# Tuning a nanobody against a Listeria SUKH protein

The target was a SUKH superfamily protein from Listeria. The site was a strongly acidic patch, made of a stretch of helix and nearby loops, with a few aromatic side chains among the charges.

Target sequence: MNIWREDNEKAARLEQQHIELVEKTFGVSLPTSYIQALQNQNGGYLKTNAVRVEFEVEDGEKHILLDSLYGIGAEDGIIETEYYREEWEITKDNIVIIGGDGHSFVAFDYEGTTTSPKIVYIDTDCDESHTICDSFEALLDLMYELE

Starting nanobody: QVQLVESGGGLVQAGDSLRLSCAASGRSIKFYAMGWFRQALGKEREFVAVIDGLGGRTYYTDSVKGRFTISRDNAKNTVYLQMNSLKPEDTAVYYCARKKKANRKGVYELEKYAYWGQGTQVTVSS

This is the structural model for those sequences.
Amino acid sequence: MNIWREDNEKAARLEQQHIELVEKTFGVSLPTSYIQALQNQNGGYLKTNAVRVEFEVEDGEKHILLDSLYGIGAEDGIIETEYYREEWEITKDNIVIIGGDGHSFVAFDYEGTTTSPKIVYIDTDCDESHTICDSFEALLDLMYELE
Amino acid sequence: QVQLVESGGGLVQAGDSLRLSCAASGRSIKFYAMGWFRQALGKEREFVAVIDGLGGRTYYTDSVKGRFTISRDNAKNTVYLQMNSLKPEDTAVYYCARKKKANRKGVYELEKYAYWGQGTQVTVSS
């Protein structure tokens, strides 16, 4: 299943050397399903714009907004996780940020592991986080288009 | 680094309108709250208006609510302040600044802002 909008701009090709750079930089293994999804489009806009969650967010809603994912590159994309942590004052560590609009982020959570990360939502207004689900595959199942 | 240049100030009469512009160069201001602040002669610099990085939320000091409108055009890397029904007490140097951090913590607080422009004088005669 292609999760990407058809009108995305062409992104730089996903390259193994950039995957290896990210994994070395953060000391982790990226999920195979995530790498497979980026083979079709190395970051860009998704067909969907929301993710179902079990926790409440602003106004009591049980969804978060997510309409894009970052790519994997040597100088841009998920490699910039520490830049985002610094600029938004995110104190949670052991993460790799994969998307977000700046009011919130979605990240791989490697707390206590270097593989098979959970997926976490980060609220930058209060510097809090909530687990969305246990894998990238599960995240894909929670994605939908909010009307 | 980002550099901010204000323009659009001038001498006007009470009841007139002015539109201030803040052009950013160097880096994009997308994601960062942008603010207009003012300093009247002999007074401390004060918060006037702020717009968040996505443009969805705006904040105004009470004395300008309903008269001033802040807006942004991220494609032009520019922030605007439309000032209507100007009063002599609006006379000040108006400064544009970008929030230091991208979050919305402390949007009213001057110490959370940086990259201050040179300012543009607004003088409102009675």

All structures and binding outcomes described here came from computation, and none was measured. Residues are numbered sequentially along each chain, without an antibody numbering scheme.

On the target, the helix supplied Y83, E86, E87 and W88. Loops supplied E58, E89, D101 to H103 and T124 to C126, and D127 lay in a strand.

The starting nanobody used all three of its binding loops. In CDR1, F31 rested against target W88, and Y32 hydrogen-bonded to target Y83 and E87. In CDR2, L54 touched target H103, and R57 paired with target E58. CDR3 residues K101 to R104 ran along target E86 to E89 and reached over to H103 and D125. This design served as the first lead, and each round tested one swap on the current lead.

## Round 1: K105R

Swapping lysine for arginine at CDR3 position 105 greatly improved predicted binding. The lysine had only grazed target E89, T124, D125 and D127. The arginine formed a salt bridge with target E89, lay against D125 and hydrogen-bonded to the backbone of W88, E89 and T124.

Both side chains are positive, so the gain probably came from arginine's flat guanidinium group, which can donate hydrogen bonds in several directions at once. K105R was carried forward.

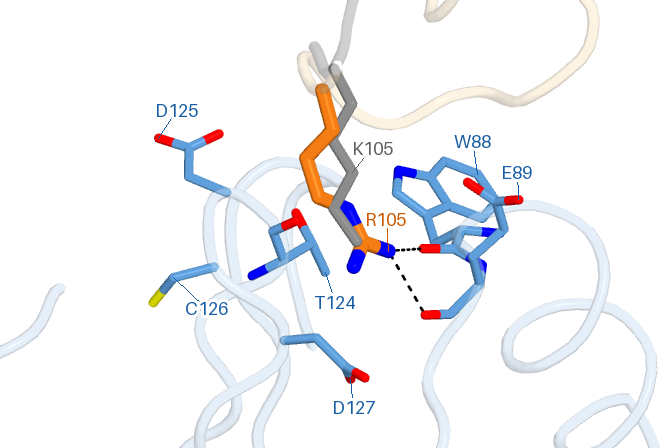
K105R, with the old side chain in gray, the new one in orange, and target W88, E89 and T124 to D127 in blue. Only one of the repeated predictions is pictured each time, with dashes for its possible hydrogen bonds; a bond that most other predictions lack is treated as absent in the text.

## Round 2: R105H

Histidine at the same position came out far behind the current lead in the prediction. Arginine had linked target W88 and E89 to the loop holding T124, whereas this variant could not be placed reliably on the target. Histidine is shorter and mostly uncharged at neutral pH, so it plausibly could neither span that gap nor keep the salt bridge. R105 stayed.

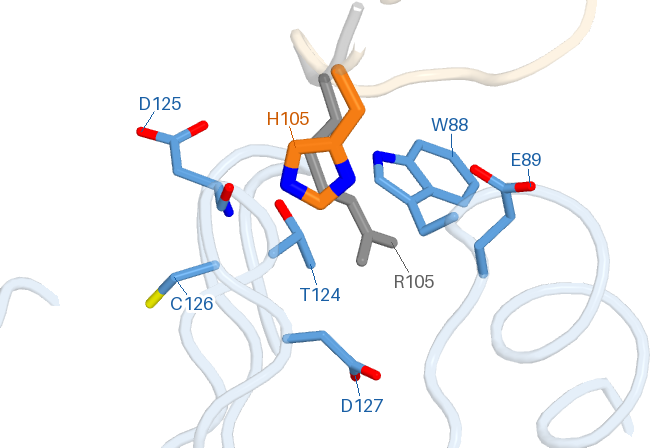
R105H laid onto the earlier design's pose, beside target W88, E89 and T124 to D127.

## Round 3: K101Q

The CDR3 swap K101Q was predicted to be very harmful. The lysine had hydrogen-bonded to the backbone of target E86 while lying along E87 and E89. With glutamine, no dependable bound structure emerged. Glutamine can still donate hydrogen bonds, but it is shorter and neutral, which suggests that reach or positive charge mattered among these glutamates.

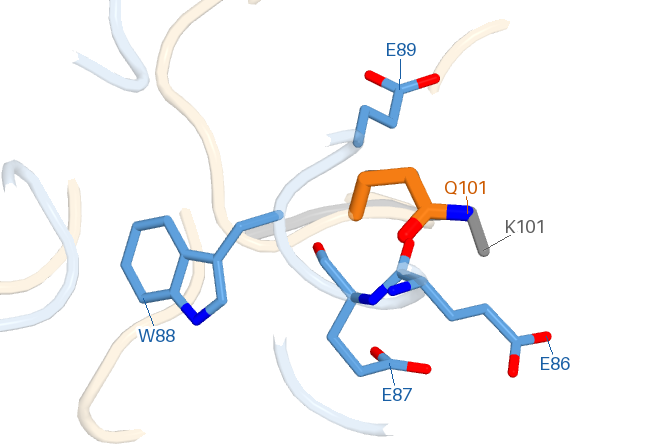
K101Q, shown with target E86, E87, W88 and E89.

## Round 4: A102Y

With tyrosine in place of A102 in CDR3, the nanobody was much less likely to bind, by the model. The alanine had sat against target W88, its backbone hydrogen-bonded to the backbone of E87. Such a bond holds two chains close together, and there may have been no room for a large ring. The variant's placement was too uncertain to confirm a clash.

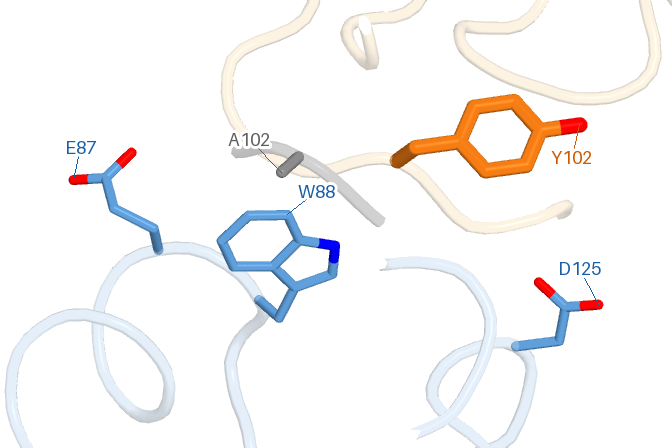
A102Y superimposed on the earlier design's pose, near target E87, W88 and D125.

## Round 5: K101L

Leucine at nanobody position 101 was strongly disfavored by the calculation, which gave no trustworthy arrangement of the complex. Leucine can mimic the greasy stem of lysine, but its side chain cannot hydrogen-bond to the backbone of target E86 or complement the charge of E87 and E89. Hydrocarbon contact alone appeared insufficient, and K101 remained.

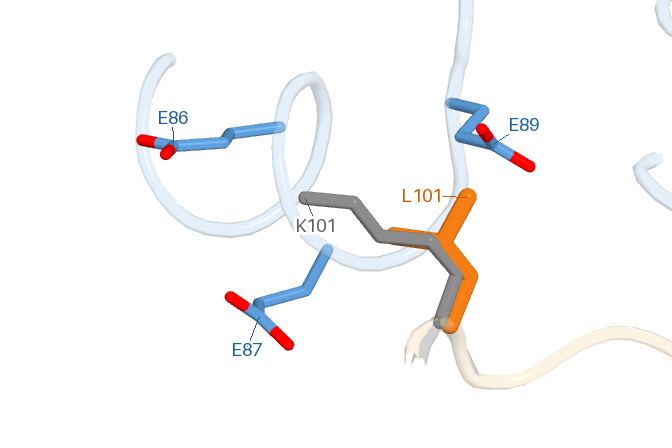
K101L laid onto the earlier design's pose, with target E86, E87 and E89.

## Round 6: R105Y

Predicted binding was sharply reduced when tyrosine replaced the nanobody's R105. No convincing complex was found, so only the old contacts offer a clue. Tyrosine is long and has a polar tip, but a neutral hydroxyl is probably a poor substitute for a charged group that had both paired with target E89 and bonded to the surrounding backbone.

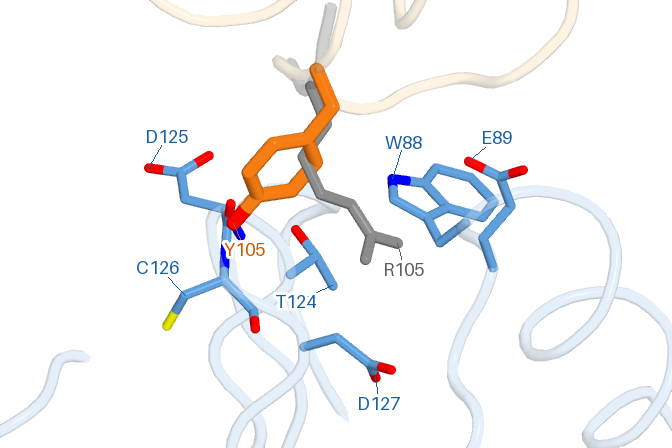
R105Y overlaid on the earlier design's pose, among target W88, E89 and T124 to D127.

## Round 7: Y108T

Y108T, farther along CDR3, was predicted to be helpful. Neither the tyrosine nor the threonine kept up any contact with the target, so the contacts do not explain the gain. The smaller side chain might have changed how the loop sat against the rest of the nanobody. Y108T joined K105R in the current lead.

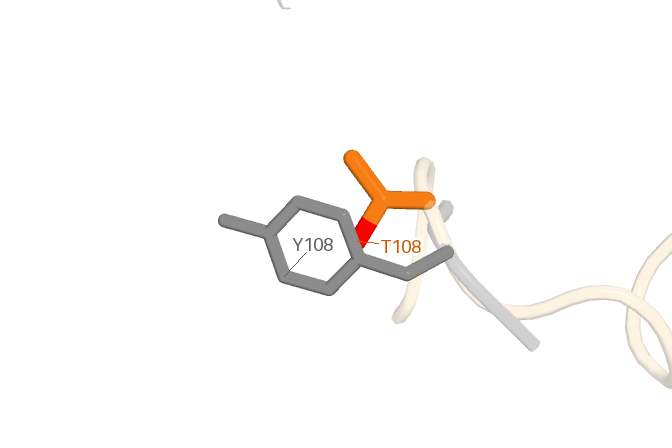
Y108T, with no target residue close enough to be drawn.

## Round 8: V107I

The neighboring swap, V107I, came out ahead in the prediction. Position 107 had no lasting contact with the target before or after. Elsewhere, nanobody F31 gained a contact with target G102, while nanobody R105 lost a salt bridge that it had been making with target D127.

Isoleucine is only one carbon larger than valine and may have nudged the loop slightly, though the contacts do not show why the trade paid off. The current lead now carried K105R/V107I/Y108T.

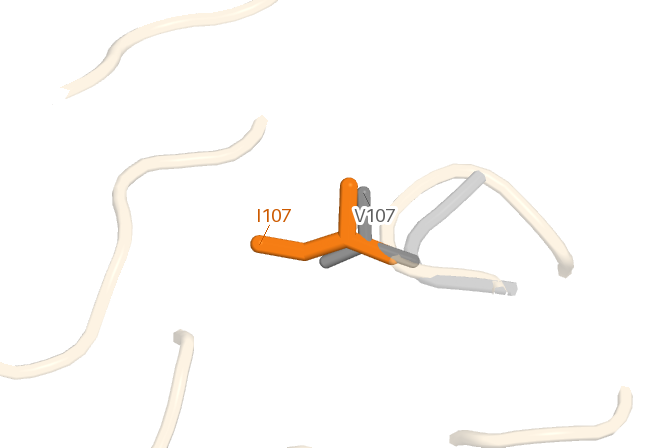
V107I, with no target residue near enough to appear.

## Round 9: A102P

Proline at nanobody position 102 was predicted to be very harmful. It still touched target E87 and W88, but alanine's backbone hydrogen bond to E87 was gone. Nanobody F31 and N103 also lost their packing against target W88, and F31 left G102. New contacts between nanobody R104 and target D125 did not make up the difference.

Proline has no backbone NH, and its ring adds bulk and restricts the chain's shape. Any of these could have spoiled the close approach that alanine allowed.

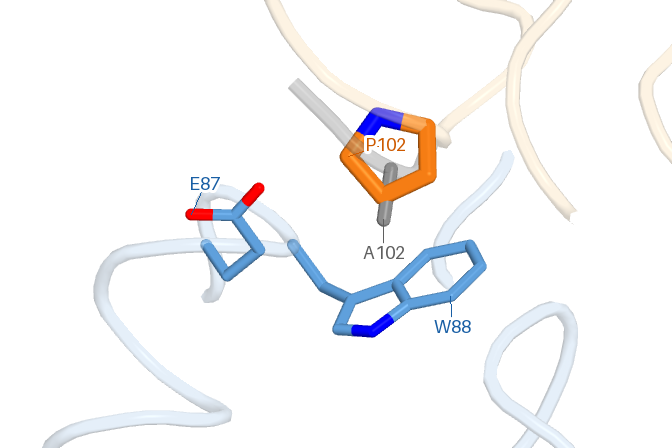
A102P beside target E87 and W88.

## Round 10: R27N

Predicted binding was essentially unchanged by R27N in CDR1. Neither residue engaged the target consistently. Removing a positive charge might be expected to hurt against so acidic a protein, but this one apparently contributed little from outside the interface. With no clear gain from the swap, the current lead kept R27.

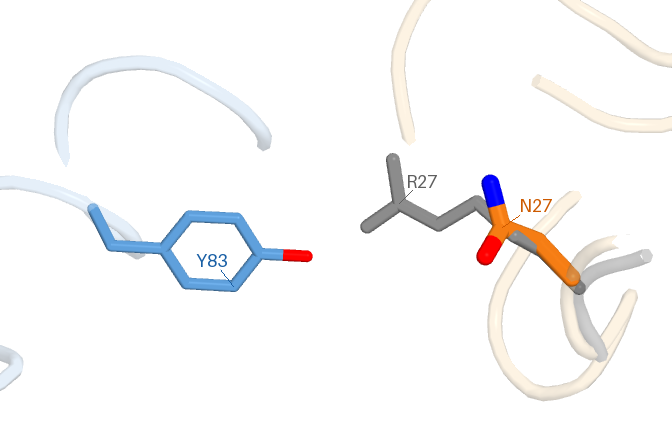
R27N, shown with target Y83.

## Round 11: R105L

The calculation heavily disfavored leucine in place of the nanobody's R105, and it did not settle on a bound position. A leucine side chain cannot reproduce arginine's hydrogen bonds to the target backbone or its salt bridge with E89. In the same spot, it would probably cover polar oxygens without giving them a partner.

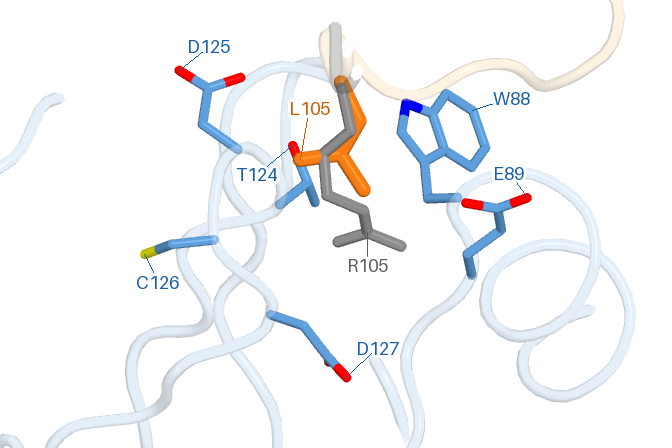
R105L placed on the earlier design's pose, with target W88, E89 and T124 to D127.

## Round 12: D52E

D52E in CDR2 made the nanobody less likely to bind, by the model. The aspartate had rested against target H103, which the longer glutamate hardly contacted. Nanobody R104 gained a hydrogen bond to that histidine, but the salt bridge from nanobody R57 to target E58 disappeared, as did the contact between nanobody F31 and target G102.

Since the charge was the same, the extra length seems to have unsettled the neighboring contacts. D52 was retained.

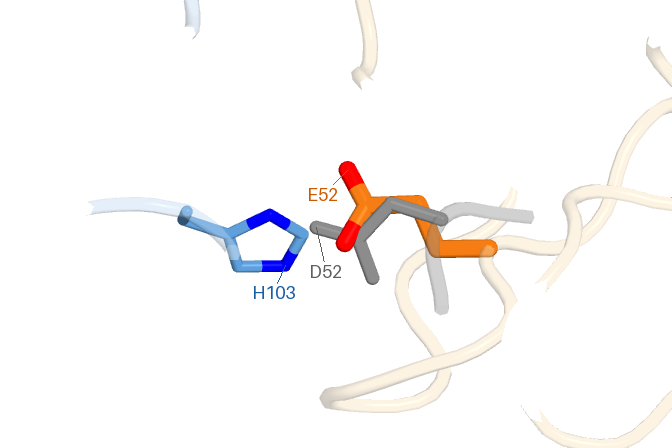
D52E next to target H103.

## Round 13: R105K

Returning nanobody position 105 to lysine left the design far behind in the prediction. Arginine's hydrogen bonds and salt bridge gave way to glancing contact with target E89 and T124 to D127, and nanobody F31 lost touch with target G102.

This mirrored round 1, now with V107I and Y108T present. Those swaps had not made the arginine dispensable, and positive charge alone again appeared insufficient.

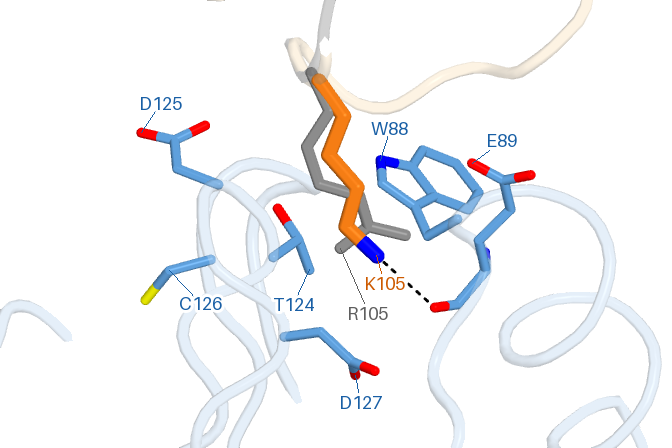
R105K amid target W88, E89 and T124 to D127.

## Round 14: R104Q

Glutamine in place of R104 in CDR3 greatly reduced predicted binding. The arginine had leaned on target H103 and formed a salt bridge with D125, whereas glutamine only brushed them. A shorter, neutral side chain probably gave up both the reach to the histidine and the attraction to the aspartate. The current lead kept R104.

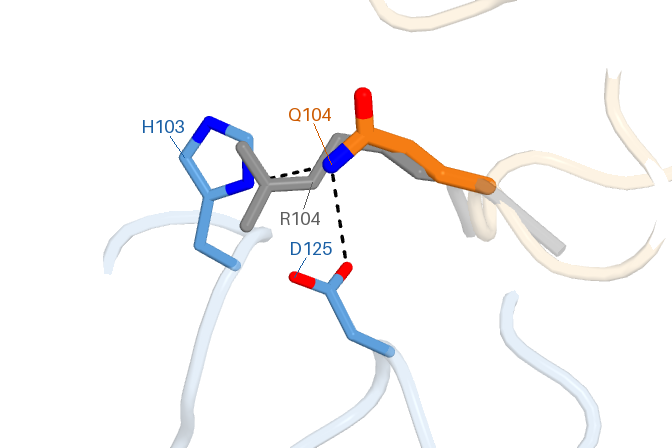
R104Q with target H103 and D125.

## Round 15: K101R

Arginine at nanobody position 101 was disfavored by the calculation, though less severely than glutamine or leucine had been. It still lay along target E87 and E89, and it added a salt bridge with E87. However, the hydrogen bond to the backbone of target E86 was lost, along with the contact between nanobody F31 and target G102.

Taken together, the swaps here suggest that positive charge helped and that lysine's compact tip fitted best. An added salt bridge did not guarantee a better prediction.

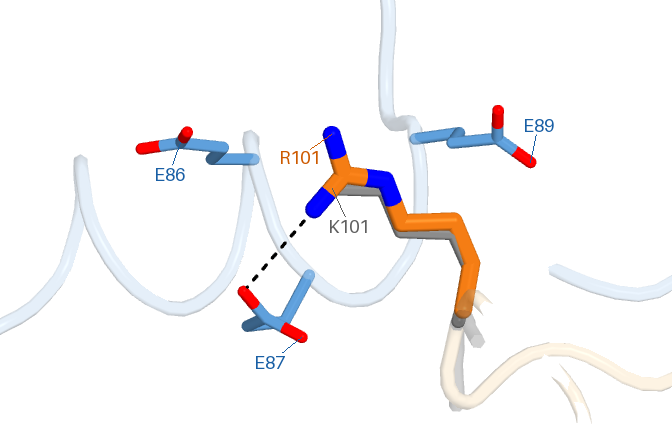
K101R alongside target E86, E87 and E89.

## Round 16: A102N

The nanobody was far less likely to bind with A102N, according to the model. Alanine's snug fit against target E87 and W88 was replaced by a complex too uncertain to interpret. Asparagine is much smaller than tyrosine, so if crowding was the cause, even a modest addition was too much.

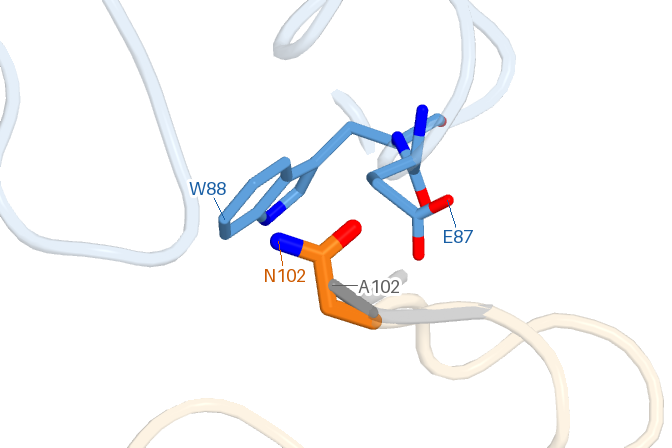
A102N overlaid on the earlier design's pose, beside target E87 and W88.

## Round 17: A102I

Isoleucine at the same position was predicted to be very harmful, and no reliable binding geometry emerged. A larger hydrophobic group might seem a natural partner for target W88, but isoleucine branches right beside the backbone, where alanine had bonded to target E87. Aromatic, cyclic, polar and aliphatic replacements all fared badly, which points to size as the likely common problem. A102 stayed.

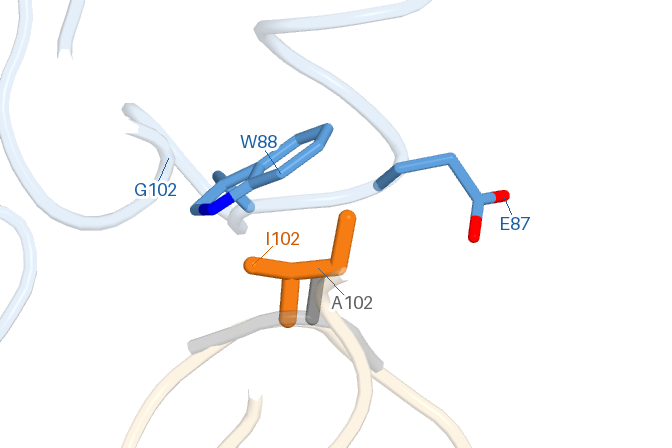
A102I laid onto the earlier design's pose, near target E87, W88 and G102.

## The resulting design: K105R/V107I/Y108T

The best design overall was the lead from round 8, K105R/V107I/Y108T. It came out far ahead of the starting nanobody in the prediction, and its interface was modelled with confidence.

Final nanobody: QVQLVESGGGLVQAGDSLRLSCAASGRSIKFYAMGWFRQALGKEREFVAVIDGLGGRTYYTDSVKGRFTISRDNAKNTVYLQMNSLKPEDTAVYYCARKKKANRRGITELEKYAYWGQGTQVTVSS

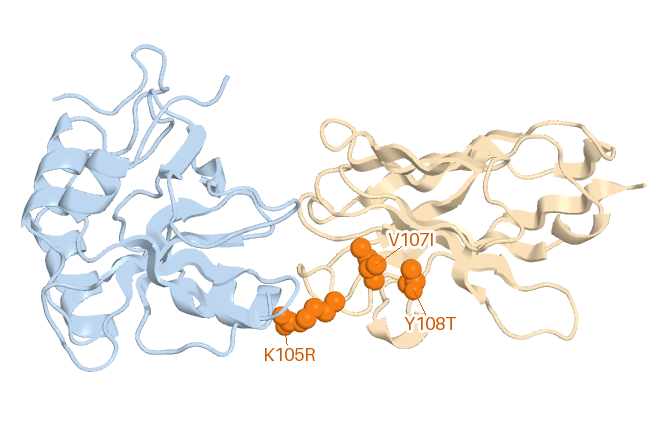
The whole final complex, with the target in pale blue, the nanobody in pale orange, and the side chains changed by K105R/V107I/Y108T as orange spheres.

## What this target wants from a binder

The predictions favored an interface carried by CDR3 positions 101 to 105, with particular positive side chains in particular places. Lysine suited position 101, where it reached the backbone of target E86. Arginine suited 104, against target H103 and D125, and also 105, where it paired with target E89 and bonded to the backbone of W88, E89 and T124. Position 102 favored a small alanine, bonded backbone to backbone with target E87. Nanobody N103 hydrogen-bonded to target W88 and E89, but was never varied.

Around that core, nanobody F31 met target W88 and G102, and Y32 bonded to target E87. Nanobody D52 and L54 touched target H103, and R57 paired with target E58 and D125. Of these, only position 52 was tested, and aspartate was preferred to glutamate. Outside the contact surface, isoleucine at 107 and threonine at 108 were favored for reasons that remained unclear.

The predictions argued against bulk or proline at 102, neutral residues at 101, 104 or 105, and a longer acid at 52. They also argued against treating lysine and arginine as interchangeable: at both 101 and 105, the favored residue was the one that combined its charge with hydrogen bonding to the target's backbone.